# Supplementary Note: Sequential Substitutions in a Nanobody Against a HicA Family Toxin

The target was a bacterial type II toxin-antitoxin system HicA family toxin.

Target sequence: MARRFSRKSKDLLKALRRLGYTLHRGRGDHTKVLFIAPCADGSDFKFSFPVDRGEIPEGTFRAMLNQAGGLNEEQLLGALEGTFTETDYRALIASRTRTELLRLTMGRRFRS

Starting nanobody, the first template: EVQLVESGGGLVQAGGSLRLSCVASGITLGDNANAWYRQPPGNERDWVATIVRDITKYADSVKGRFTVSRDNAKNTLYLQMNSLEPEDTATYYCWDLFYKIWGQGTLVTVSS

The predicted pose of the binder on its target:
């Protein structure tokens, strides 16, 4: 049975903070999240996106998973439960090339 | 006290093979992200390969010819280099992505 992550902004922000994101006030009373970690070639990759208050639409939620470097719902649940840690997340990012991260965070919107 | 020590470099003919080693002391390589870089004469240091947990990634120029591996019991990172080309001539460095430390380097010279 596959578990689903709650698409409430409060739960997402809590999970992201446990993975090492910092939260910053954005325009229009939304939160901007930020995380920086080395990818496979050792260079830093910046993960940043806005999170609006309230329930997150399904499509927006899936885009956010990709903008976070290819997280899935089980990993986010694990972040809340302590079974997927910041160290695990940094290892995930380090296992991906810059090109792979660019495709996840930007590339699908520009490729058919 | 924390050291990465590379060895196994030398002179080899094109088409040959060579195995580099990087022994860590003062840190545990374990599940950390570890990488090989190389610096060709007169050029910048280039990424070669990364291993994190069970995942390996390679620069396009070495894919299919080089293999990175790790022996956690010996706290040692390896780079197996096959089908060597003159363009592989460089000083090879071991790097720990999380602790951000370098070894002293080992010179590989590939003659035509």
């Amino acid at each position: 049975m596959a578990r689903r992550f709650s698409r409430k902004s409060k739960d997402l922000l809590k999970a992201l903070r446990r993975l090492g994101y910092t939260l910053h006030r954005g325009r229009g009373d939304h939160t901007k999240v930020l995380f920086i970690a080395p990818c496979a070639d050792g260079s830093d990759f910046k993960f940043s996106f806005p999170v609006d208050r309230g329930e997150i639409p399904e499509g927006t939620f899936r885009a956010m998973l990709n903008q976070a470097g290819g997280l899935n719902e089980e990993q986010l649940l694990g972040a809340l439960e302590g079974t997927f840690t910041e160290t695990d997340y940094r290892a995930l990012i380090a296992s991906r090339t810059r090109t792979e991260l660019l495709r996840l965070t930007m590339g699908r919107r520009f490729r058919s | 006290e924390v050291q990465l020590v590379e060895s196994g470099g030398g002179l080899v003919q094109a088409g040959g093979s060579l195995r580099l080693s990087c022994v860590a002391s003062g840190i545990t390589l374990g599940d950390n992200a570890n990488a090989w870089y190389r610096q060709p004469p007169g050029n910048e240091r280039d990424w070669v390969a990364t291993i994190v947990r069970d995942i390996t990634k390679y620069a396009d120029s070495v894919k299919g010819r080089f293999t990175v591996s790790r022996d956690n019991a010996k706290n040692t990172l390896y780079l197996q280099m096959n089908s060597l080309e003159p363009e592989d001539t460089a000083t090879y460095y071991c790097w720990d992505l999380f602790y951000k430390i370098w070894g002293q380097g080992t010179l590989v010279t590939v003659s035509s």

Every structure and every ranking described here was computed, and none was measured. Residues are numbered sequentially along each chain.

## 1. Candidate K57S/F98L

This candidate carried two substitutions. In the template, K57 in CDR2 lay against the target's A40, S95 and T97 and formed a salt bridge with the target's E100. F98 in CDR3 packed against the target's R90 and A91.

The candidate ranked far lower, and the template was kept. Neither new side chain could be placed with confidence. Serine has no charge to offer E100, which probably contributed, but the effect of F98L was not separated from it.

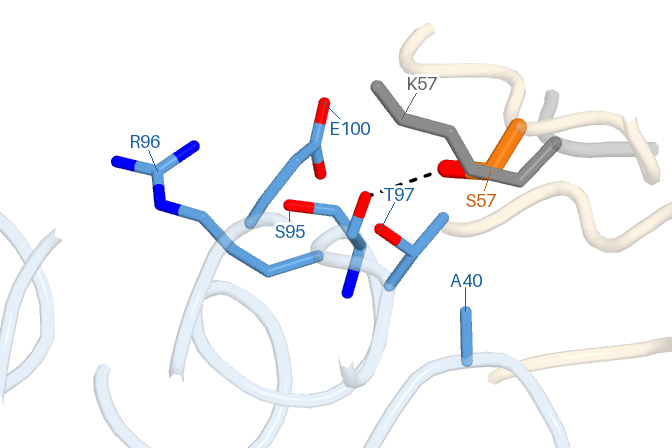
Close-up of K57S, with the old side chain in gray, the new one in orange, and target residues A40, S95, R96, T97 and E100 in blue. In every panel, a dashed line is a polar contact in that particular model; a bond that most other predictions lack is treated as absent in the text.

## 2. Candidate T50H

T50, in CDR2, sat against the target's A40. Its side chain also made a hydrogen bond to the backbone of that residue. Histidine was substituted here alone.

The result was a far lower rank, so the template did not change. The prediction gave no dependable placement for H50. Histidine is considerably larger than threonine, and a likely explanation is that this position had little room for the added bulk.

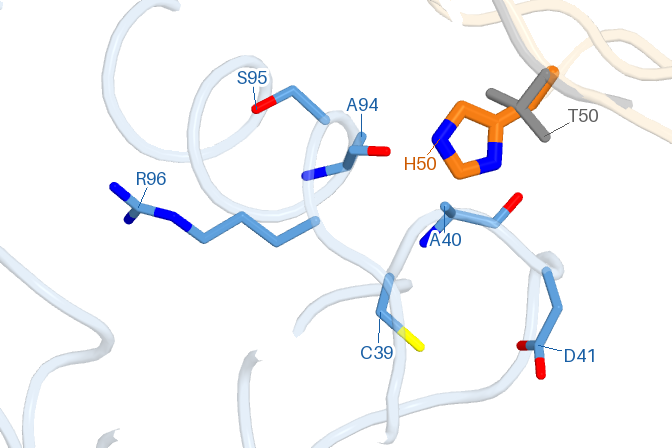
Close-up of T50H, laid onto the template's pose, with target residues C39, A40, D41, A94, S95 and R96.

## 3. Candidate V52S/R53K/L97V

Three substitutions were made together. V52 in CDR2 packed against the target's A91, A94 and S95. Its neighbor R53 formed a salt bridge with the target's D88 and lay against A91. L97 in CDR3 packed against the target's G42.

This candidate also ranked far lower, and the template stood. S52 made a side-chain hydrogen bond to the backbone of the target's A91 but kept packing only against S95. K53 retained the salt bridge with D88 but lost A91, and V97 shifted from G42 to P38. The shared loss of nonpolar contact with the target's alanines may explain the drop, though no single substitution can be blamed.

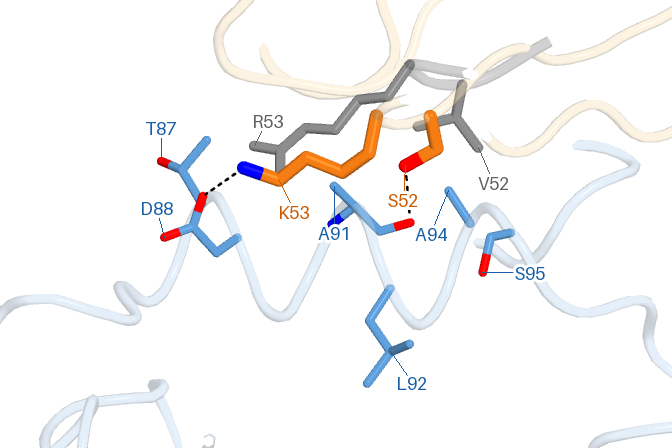
Close-up of V52S and R53K, with target residues T87, D88, A91, L92, A94 and S95.

## 4. Candidate F98W

Position 98 was changed alone, from phenylalanine to tryptophan. As before, F98 packed against the target's R90 and A91.

The candidate ranked about level with the template, which was retained. W98 kept both contacts and added the target's A94, while the binder's R53 now also packed against D88. Both side chains are large and aromatic, which may be why the exchange was tolerated. The extra contacts brought no clear predicted gain.

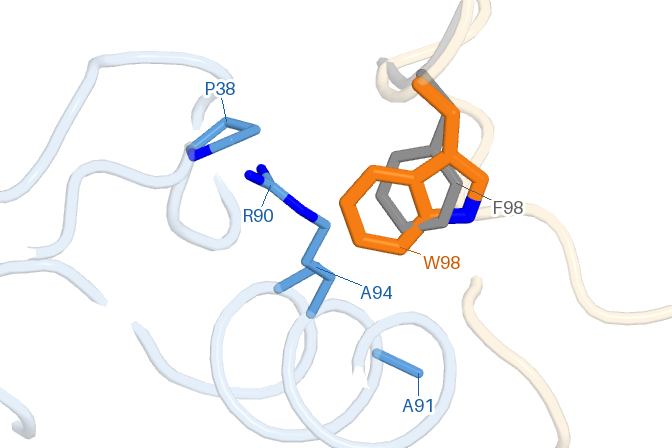
Close-up of F98W, with target residues P38, R90, A91 and A94.

## 5. Candidate R53D

The single substitution replaced R53, the CDR2 residue that paired with the target's D88 and packed against A91, with aspartate.

It ranked far lower, leaving the template in place. No reliable position was found for D53. The substitution put a negative charge where a positive one had met the negative D88, so repulsion in place of attraction is the probable cause.

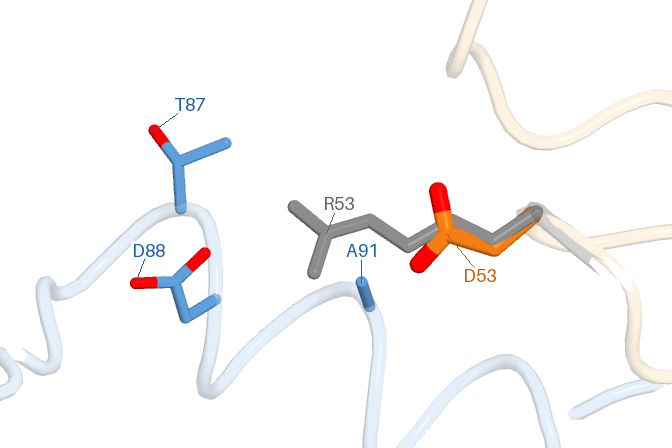
Close-up of R53D, laid onto the template's pose, with target residues T87, D88 and A91.

## 6. Candidate V52K

V52 packed against the target's A91, A94 and S95, a largely nonpolar patch on a helix. Lysine replaced it, with no other change.

The candidate fell far below the template, which was carried on. K52 had no trustworthy placement. A long, charged side chain is a poor match for small alanines, and this mismatch probably accounts for the result.

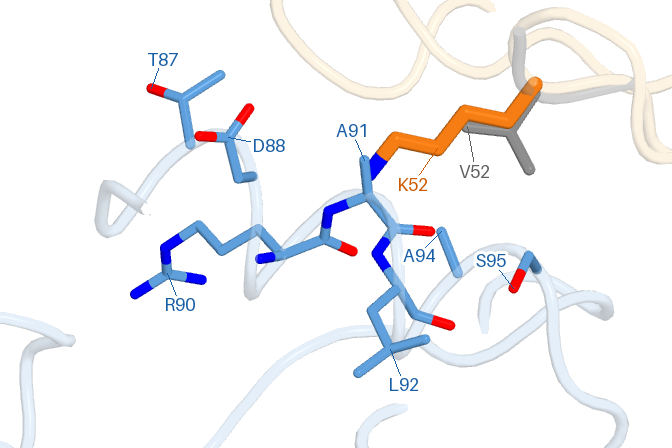
Close-up of V52K, laid onto the template's pose, with target residues T87, D88, R90, A91, L92, A94 and S95.

## 7. Candidate I55N/L97K/F98I

Three binder residues changed at once. I55 in CDR2 packed against the target's S95, L97 against G42, and F98 against R90 and A91.

The rank was again far lower, and the template was unchanged. None of the three new residues settled into a confident position. The loss of the aromatic ring at 98 and the new charge at 97 are both plausible contributors, but the candidate does not distinguish them from each other or from I55N.

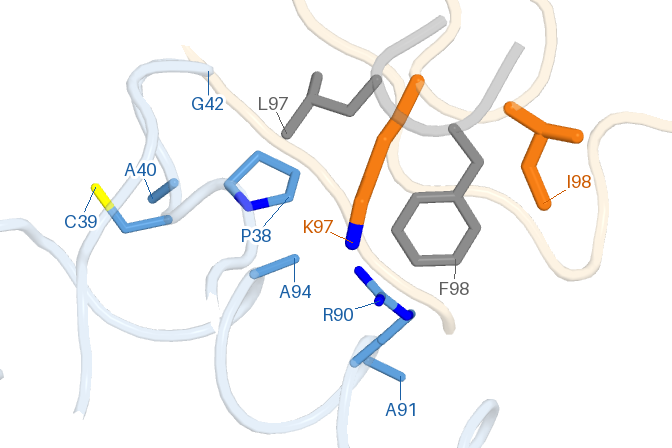
Close-up of L97K and F98I, laid onto the template's pose, with target residues P38, C39, A40, G42, R90, A91 and A94.

## 8. Candidate A33R/F98Y

A33, in CDR1, made only slight contact with the target's A94. It was replaced by arginine, while F98, packed against the target's R90 and A91, became tyrosine.

This pair ranked far lower, and the template remained. The model could not place either residue securely. Arginine is much larger than alanine and carries a charge, so crowding near A94 is one possibility. The part played by F98Y is unknown.

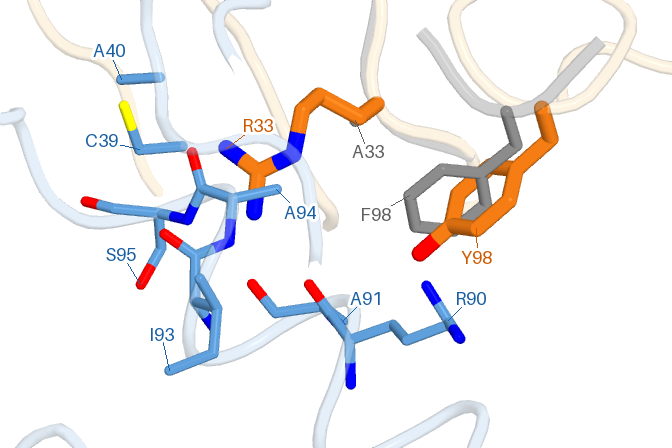
Close-up of A33R and F98Y, laid onto the template's pose, with target residues C39, A40, R90, A91, I93, A94 and S95.

## 9. Candidate F98W/Y99I

The tryptophan of candidate 4 returned, this time with a second CDR3 substitution. F98 touched the target's R90 and A91, whereas Y99 had no steady contact with the target.

The candidate ranked higher and became the new template, carrying W98 and I99. W98 packed against the target's T87, R90 and A91, and I99, like Y99, made no lasting contact. Since F98W alone had only matched the same template, the predicted gain seems to have depended on Y99I being present. The contacts do not show how.

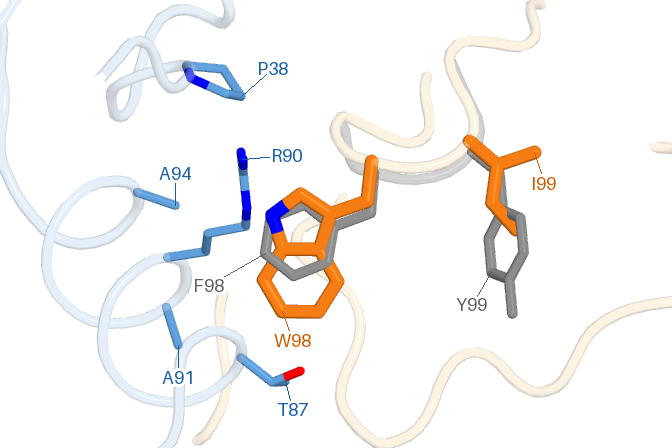
Close-up of F98W and Y99I, with target residues P38, T87, R90, A91 and A94.

## 10. Candidate K57R

One positive residue replaced another at position 57, where K57 packed against the target's A40, S95 and T97 and formed a salt bridge with E100.

The two designs ranked about level, and the template was kept. R57 preserved the salt bridge and the packing against A40. It exchanged the other packing contacts for a side-chain hydrogen bond to the backbone of S95. The retained positive charge probably explains the tolerance.

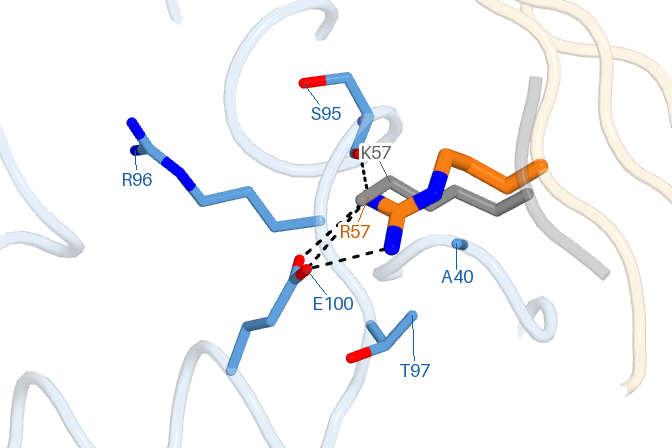
Close-up of K57R, with target residues A40, S95, R96, T97 and E100.

## 11. Candidate I55L/K57R

K57R was tried again, now with I55L. In the template, I55 packed against the target's S95, and K57 held its contacts with A40, S95, T97 and E100.

This version ranked lower, though not drastically, and the template stayed. L55 still packed against S95. R57 touched A40 and S95 and made a side-chain hydrogen bond to the backbone of S95, but its salt bridge with E100 was gone. Elsewhere, the binder's K100 gained a salt bridge with the target's D44. The lost E100 pairing may have outweighed that gain. Because K57R alone had ranked level, the drop appeared only once I55L was added.

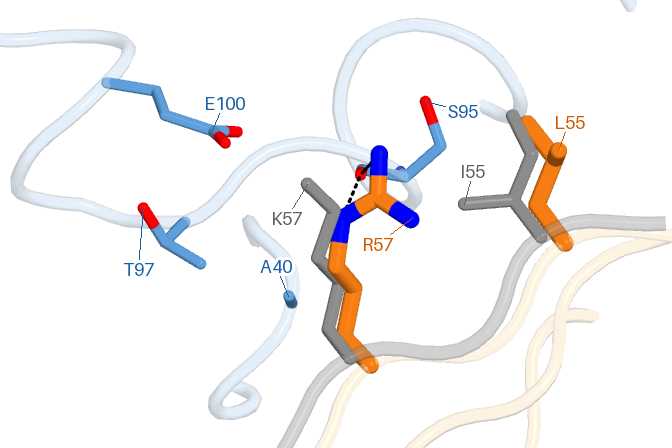
Close-up of I55L and K57R, with target residues A40, S95, T97 and E100.

## 12. Candidate R53T/I55Y/K57E

All three substitutions fell in CDR2. R53 paired with the target's D88 and packed against A91, I55 lay against S95, and K57 packed against A40, S95 and T97 while pairing with E100.

The candidate ranked far lower, and the template was untouched. No confident placement emerged for any of the three. Two positive charges that had faced acidic target residues were gone, one of them replaced by a negative charge, which is a likely reason. I55Y may have added to the loss.

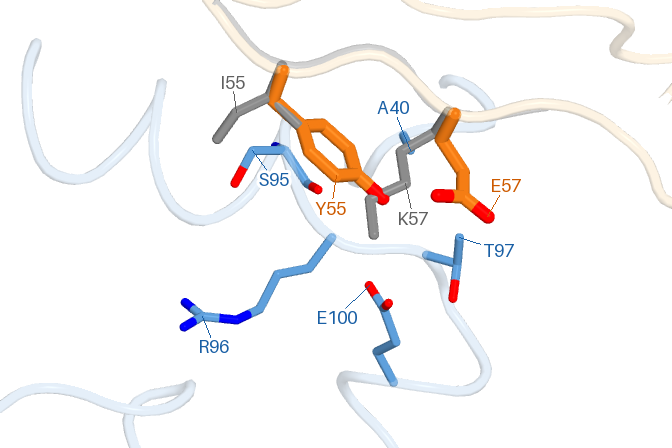
Close-up of I55Y and K57E, laid onto the template's pose, with target residues A40, S95, R96, T97 and E100.

## 13. Candidate R53L/I55V/L97H

R53 again supplied the salt bridge with the target's D88 and packing against A91, and I55 packed against S95. L97 now packed against both P38 and G42 of the target.

The outcome was a far lower rank and no change of template. The new side chains had no well-defined positions. Leucine cannot form a salt bridge with D88, which probably hurt, but I55V and L97H were not tested separately.

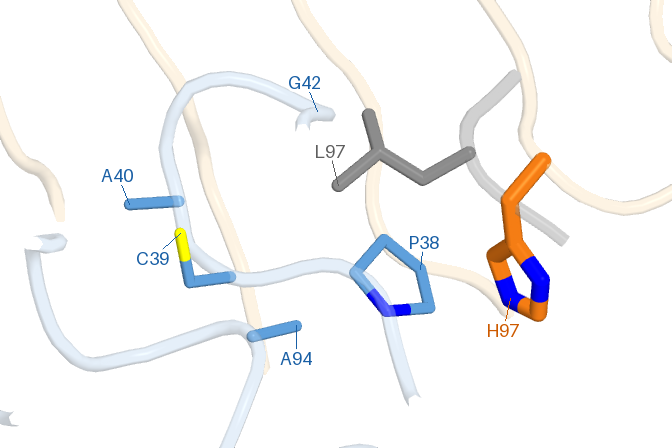
Close-up of L97H, laid onto the template's pose, with target residues P38, C39, A40, G42 and A94.

## 14. Candidate G30A

G30, in CDR1, had no steady contact with the target. Alanine replaced it as the only change.

The candidate ranked higher and was adopted as the template. A30 also made no steady contact, but the binder's K100 formed a salt bridge with the target's D44. That pairing of opposite charges may have helped. It is not a full explanation, since the same salt bridge appeared in candidate 11, which ranked lower.

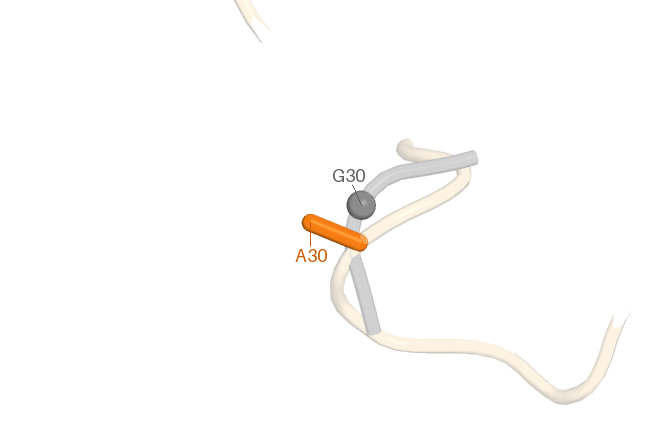
Close-up of G30A, where no target residue lies close enough to be drawn.

## 15. Candidate T28I/N34T/I55N

Two of these substitutions were in CDR1, where neither T28 nor N34 steadily touched the target. The third was in CDR2, where I55 packed against the target's S95.

The trio ranked higher and became the template, now with I28, T34 and N55. N55 still packed against S95, and I28 and T34 remained without steady contacts. The listed contacts therefore do not explain the predicted gain, and it cannot be assigned to any one substitution.

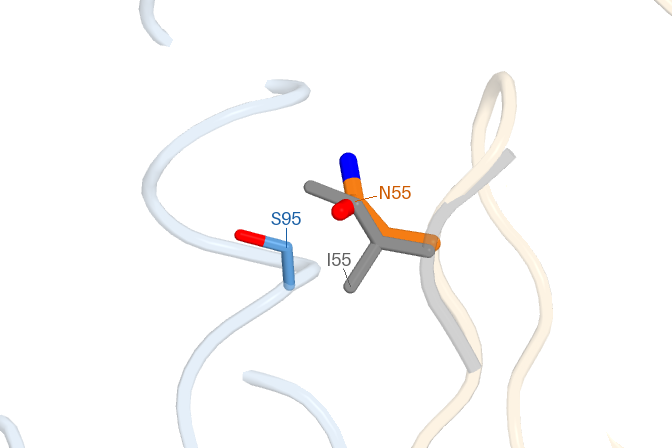
Close-up of I55N, with target residue S95.

## 16. Candidate T50L/V52S

T50 packed against the target's A40 and made a side-chain hydrogen bond to its backbone. V52 packed against A91, A94 and S95. Both CDR2 residues were replaced together.

The candidate ranked far lower, so the template carried on. Neither L50 nor S52 was placed with confidence. Leucine cannot make the hydrogen bond that threonine made, and serine offers less nonpolar surface than valine. Either loss could have mattered.

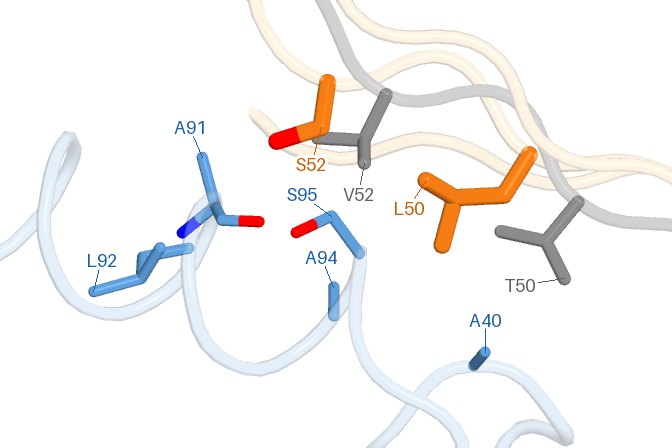
Close-up of T50L and V52S, with target residues A40, A91, L92, A94 and S95.

## 17. Candidate R53L/L97F

R53 still formed its salt bridge with the target's D88 and packed against A91, and L97 packed against P38 and G42. Both were exchanged for nonpolar residues.

It ranked far lower, and the template held. The predicted positions of L53 and F97 were unreliable. The missing positive charge opposite D88 is the simplest explanation, although the larger ring at 97 may also have been unwelcome.

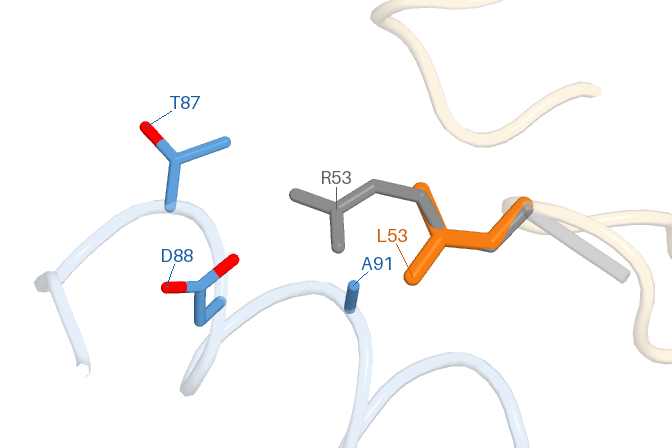
Close-up of R53L, laid onto the template's pose, with target residues T87, D88 and A91.

## 18. Candidate R53H/N55D/L97R

This candidate altered R53, which paired with the target's D88 and packed against A91, N55, which packed against S95, and L97, which packed against P38 and G42.

Its rank was far lower, and the template did not move. None of the replacements found a dependable position. Arginine at 97 put a charge where a nonpolar side chain had been, a probable handicap, but its effect cannot be separated from those of R53H and N55D.

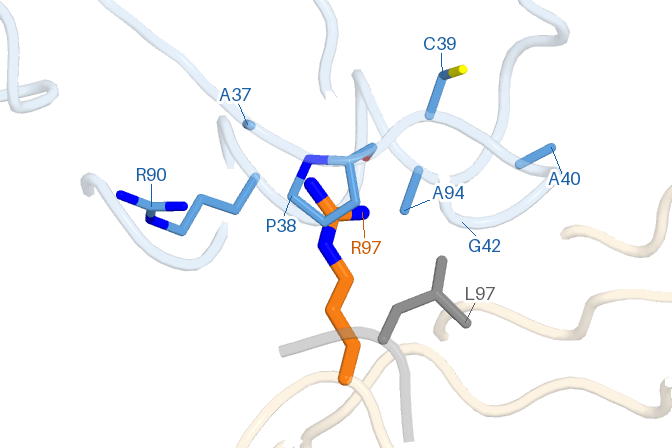
Close-up of L97R, laid onto the template's pose, with target residues A37, P38, C39, A40, G42, R90 and A94.

## 19. Candidate R53T/W98F

The last candidate removed R53, with its D88 salt bridge and A91 packing, and returned position 98 to phenylalanine. W98 had been packing against the target's P38, T87, R90 and A91.

It ranked far lower, leaving the template from candidate 15 in place. T53 made only marginal contact with A91, and F98 kept R90 and A91 but lost P38 and T87. Threonine's lack of charge probably cost the most obvious interaction, but the share due to W98F is unresolved.

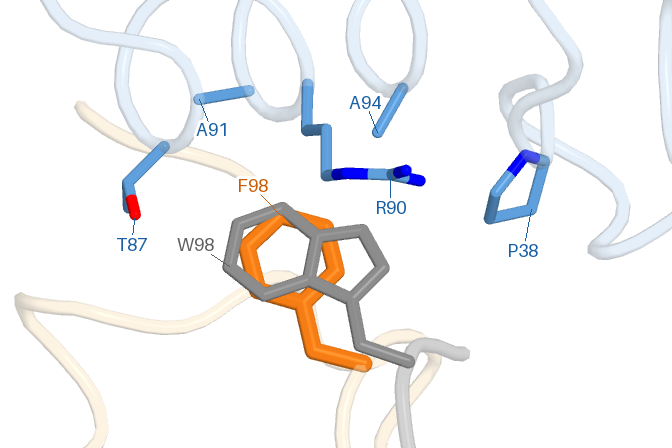
Close-up of W98F, with target residues P38, T87, R90, A91 and A94.

## Final design and what this target wants from a binder

The best design overall was candidate 15, which ranked far higher than the starting nanobody and had a confidently predicted interface.

Final sequence: EVQLVESGGGLVQAGGSLRLSCVASGIILADNATAWYRQPPGNERDWVATIVRDNTKYADSVKGRFTVSRDNAKNTLYLQMNSLEPEDTATYYCWDLWIKIWGQGTLVTVSS

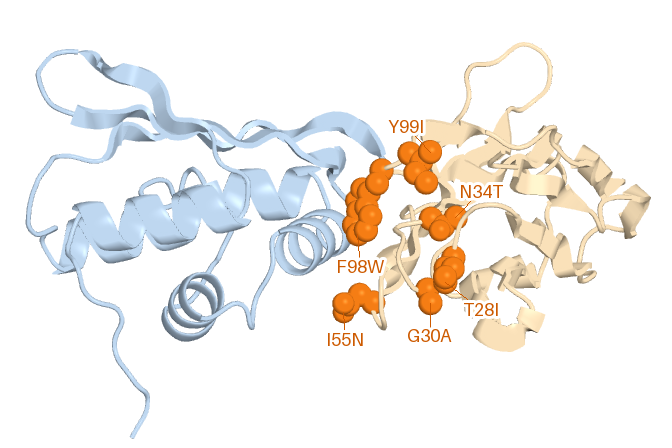
The whole final complex, with the target in pale blue, the binder in pale orange, and the side chains that differ from the start as orange spheres.

The predictions favor a positive side chain at each end of the CDR2 contact. At position 53, arginine met the target's D88, and every candidate that replaced it ranked far lower. Aspartate did so alone; lysine, threonine, leucine and histidine did so in company. At position 57, a positive charge suited E100. Lysine and arginine ranked level in the direct comparison, while serine and glutamate appeared only in failing combinations.

Between them, the predictions favor a compact, nonpolar valine at 52 against A91 and A94, and threonine at 50 beside A40. Lysine at 52 and histidine at 50 are best avoided, as each ranked far lower alone. Position 55 is less clear: asparagine featured in both a higher-ranking and a far lower-ranking combination.

In CDR3, leucine at 97 suited P38 and G42, and all five replacements ranked far lower, though always alongside other changes. A large aromatic residue fits position 98. Tryptophan was favored together with isoleucine at 99, but not clearly over phenylalanine by itself. K100 can pair with D44, a useful addition that did not guarantee a higher rank.

The framework residues Y37 and W47, whose side chains made hydrogen bonds to the backbones of D41 and A40, were never varied, so keeping them is the cautious choice. Finally, G30A ranked higher without touching the target, so positions outside the direct contacts also deserve testing.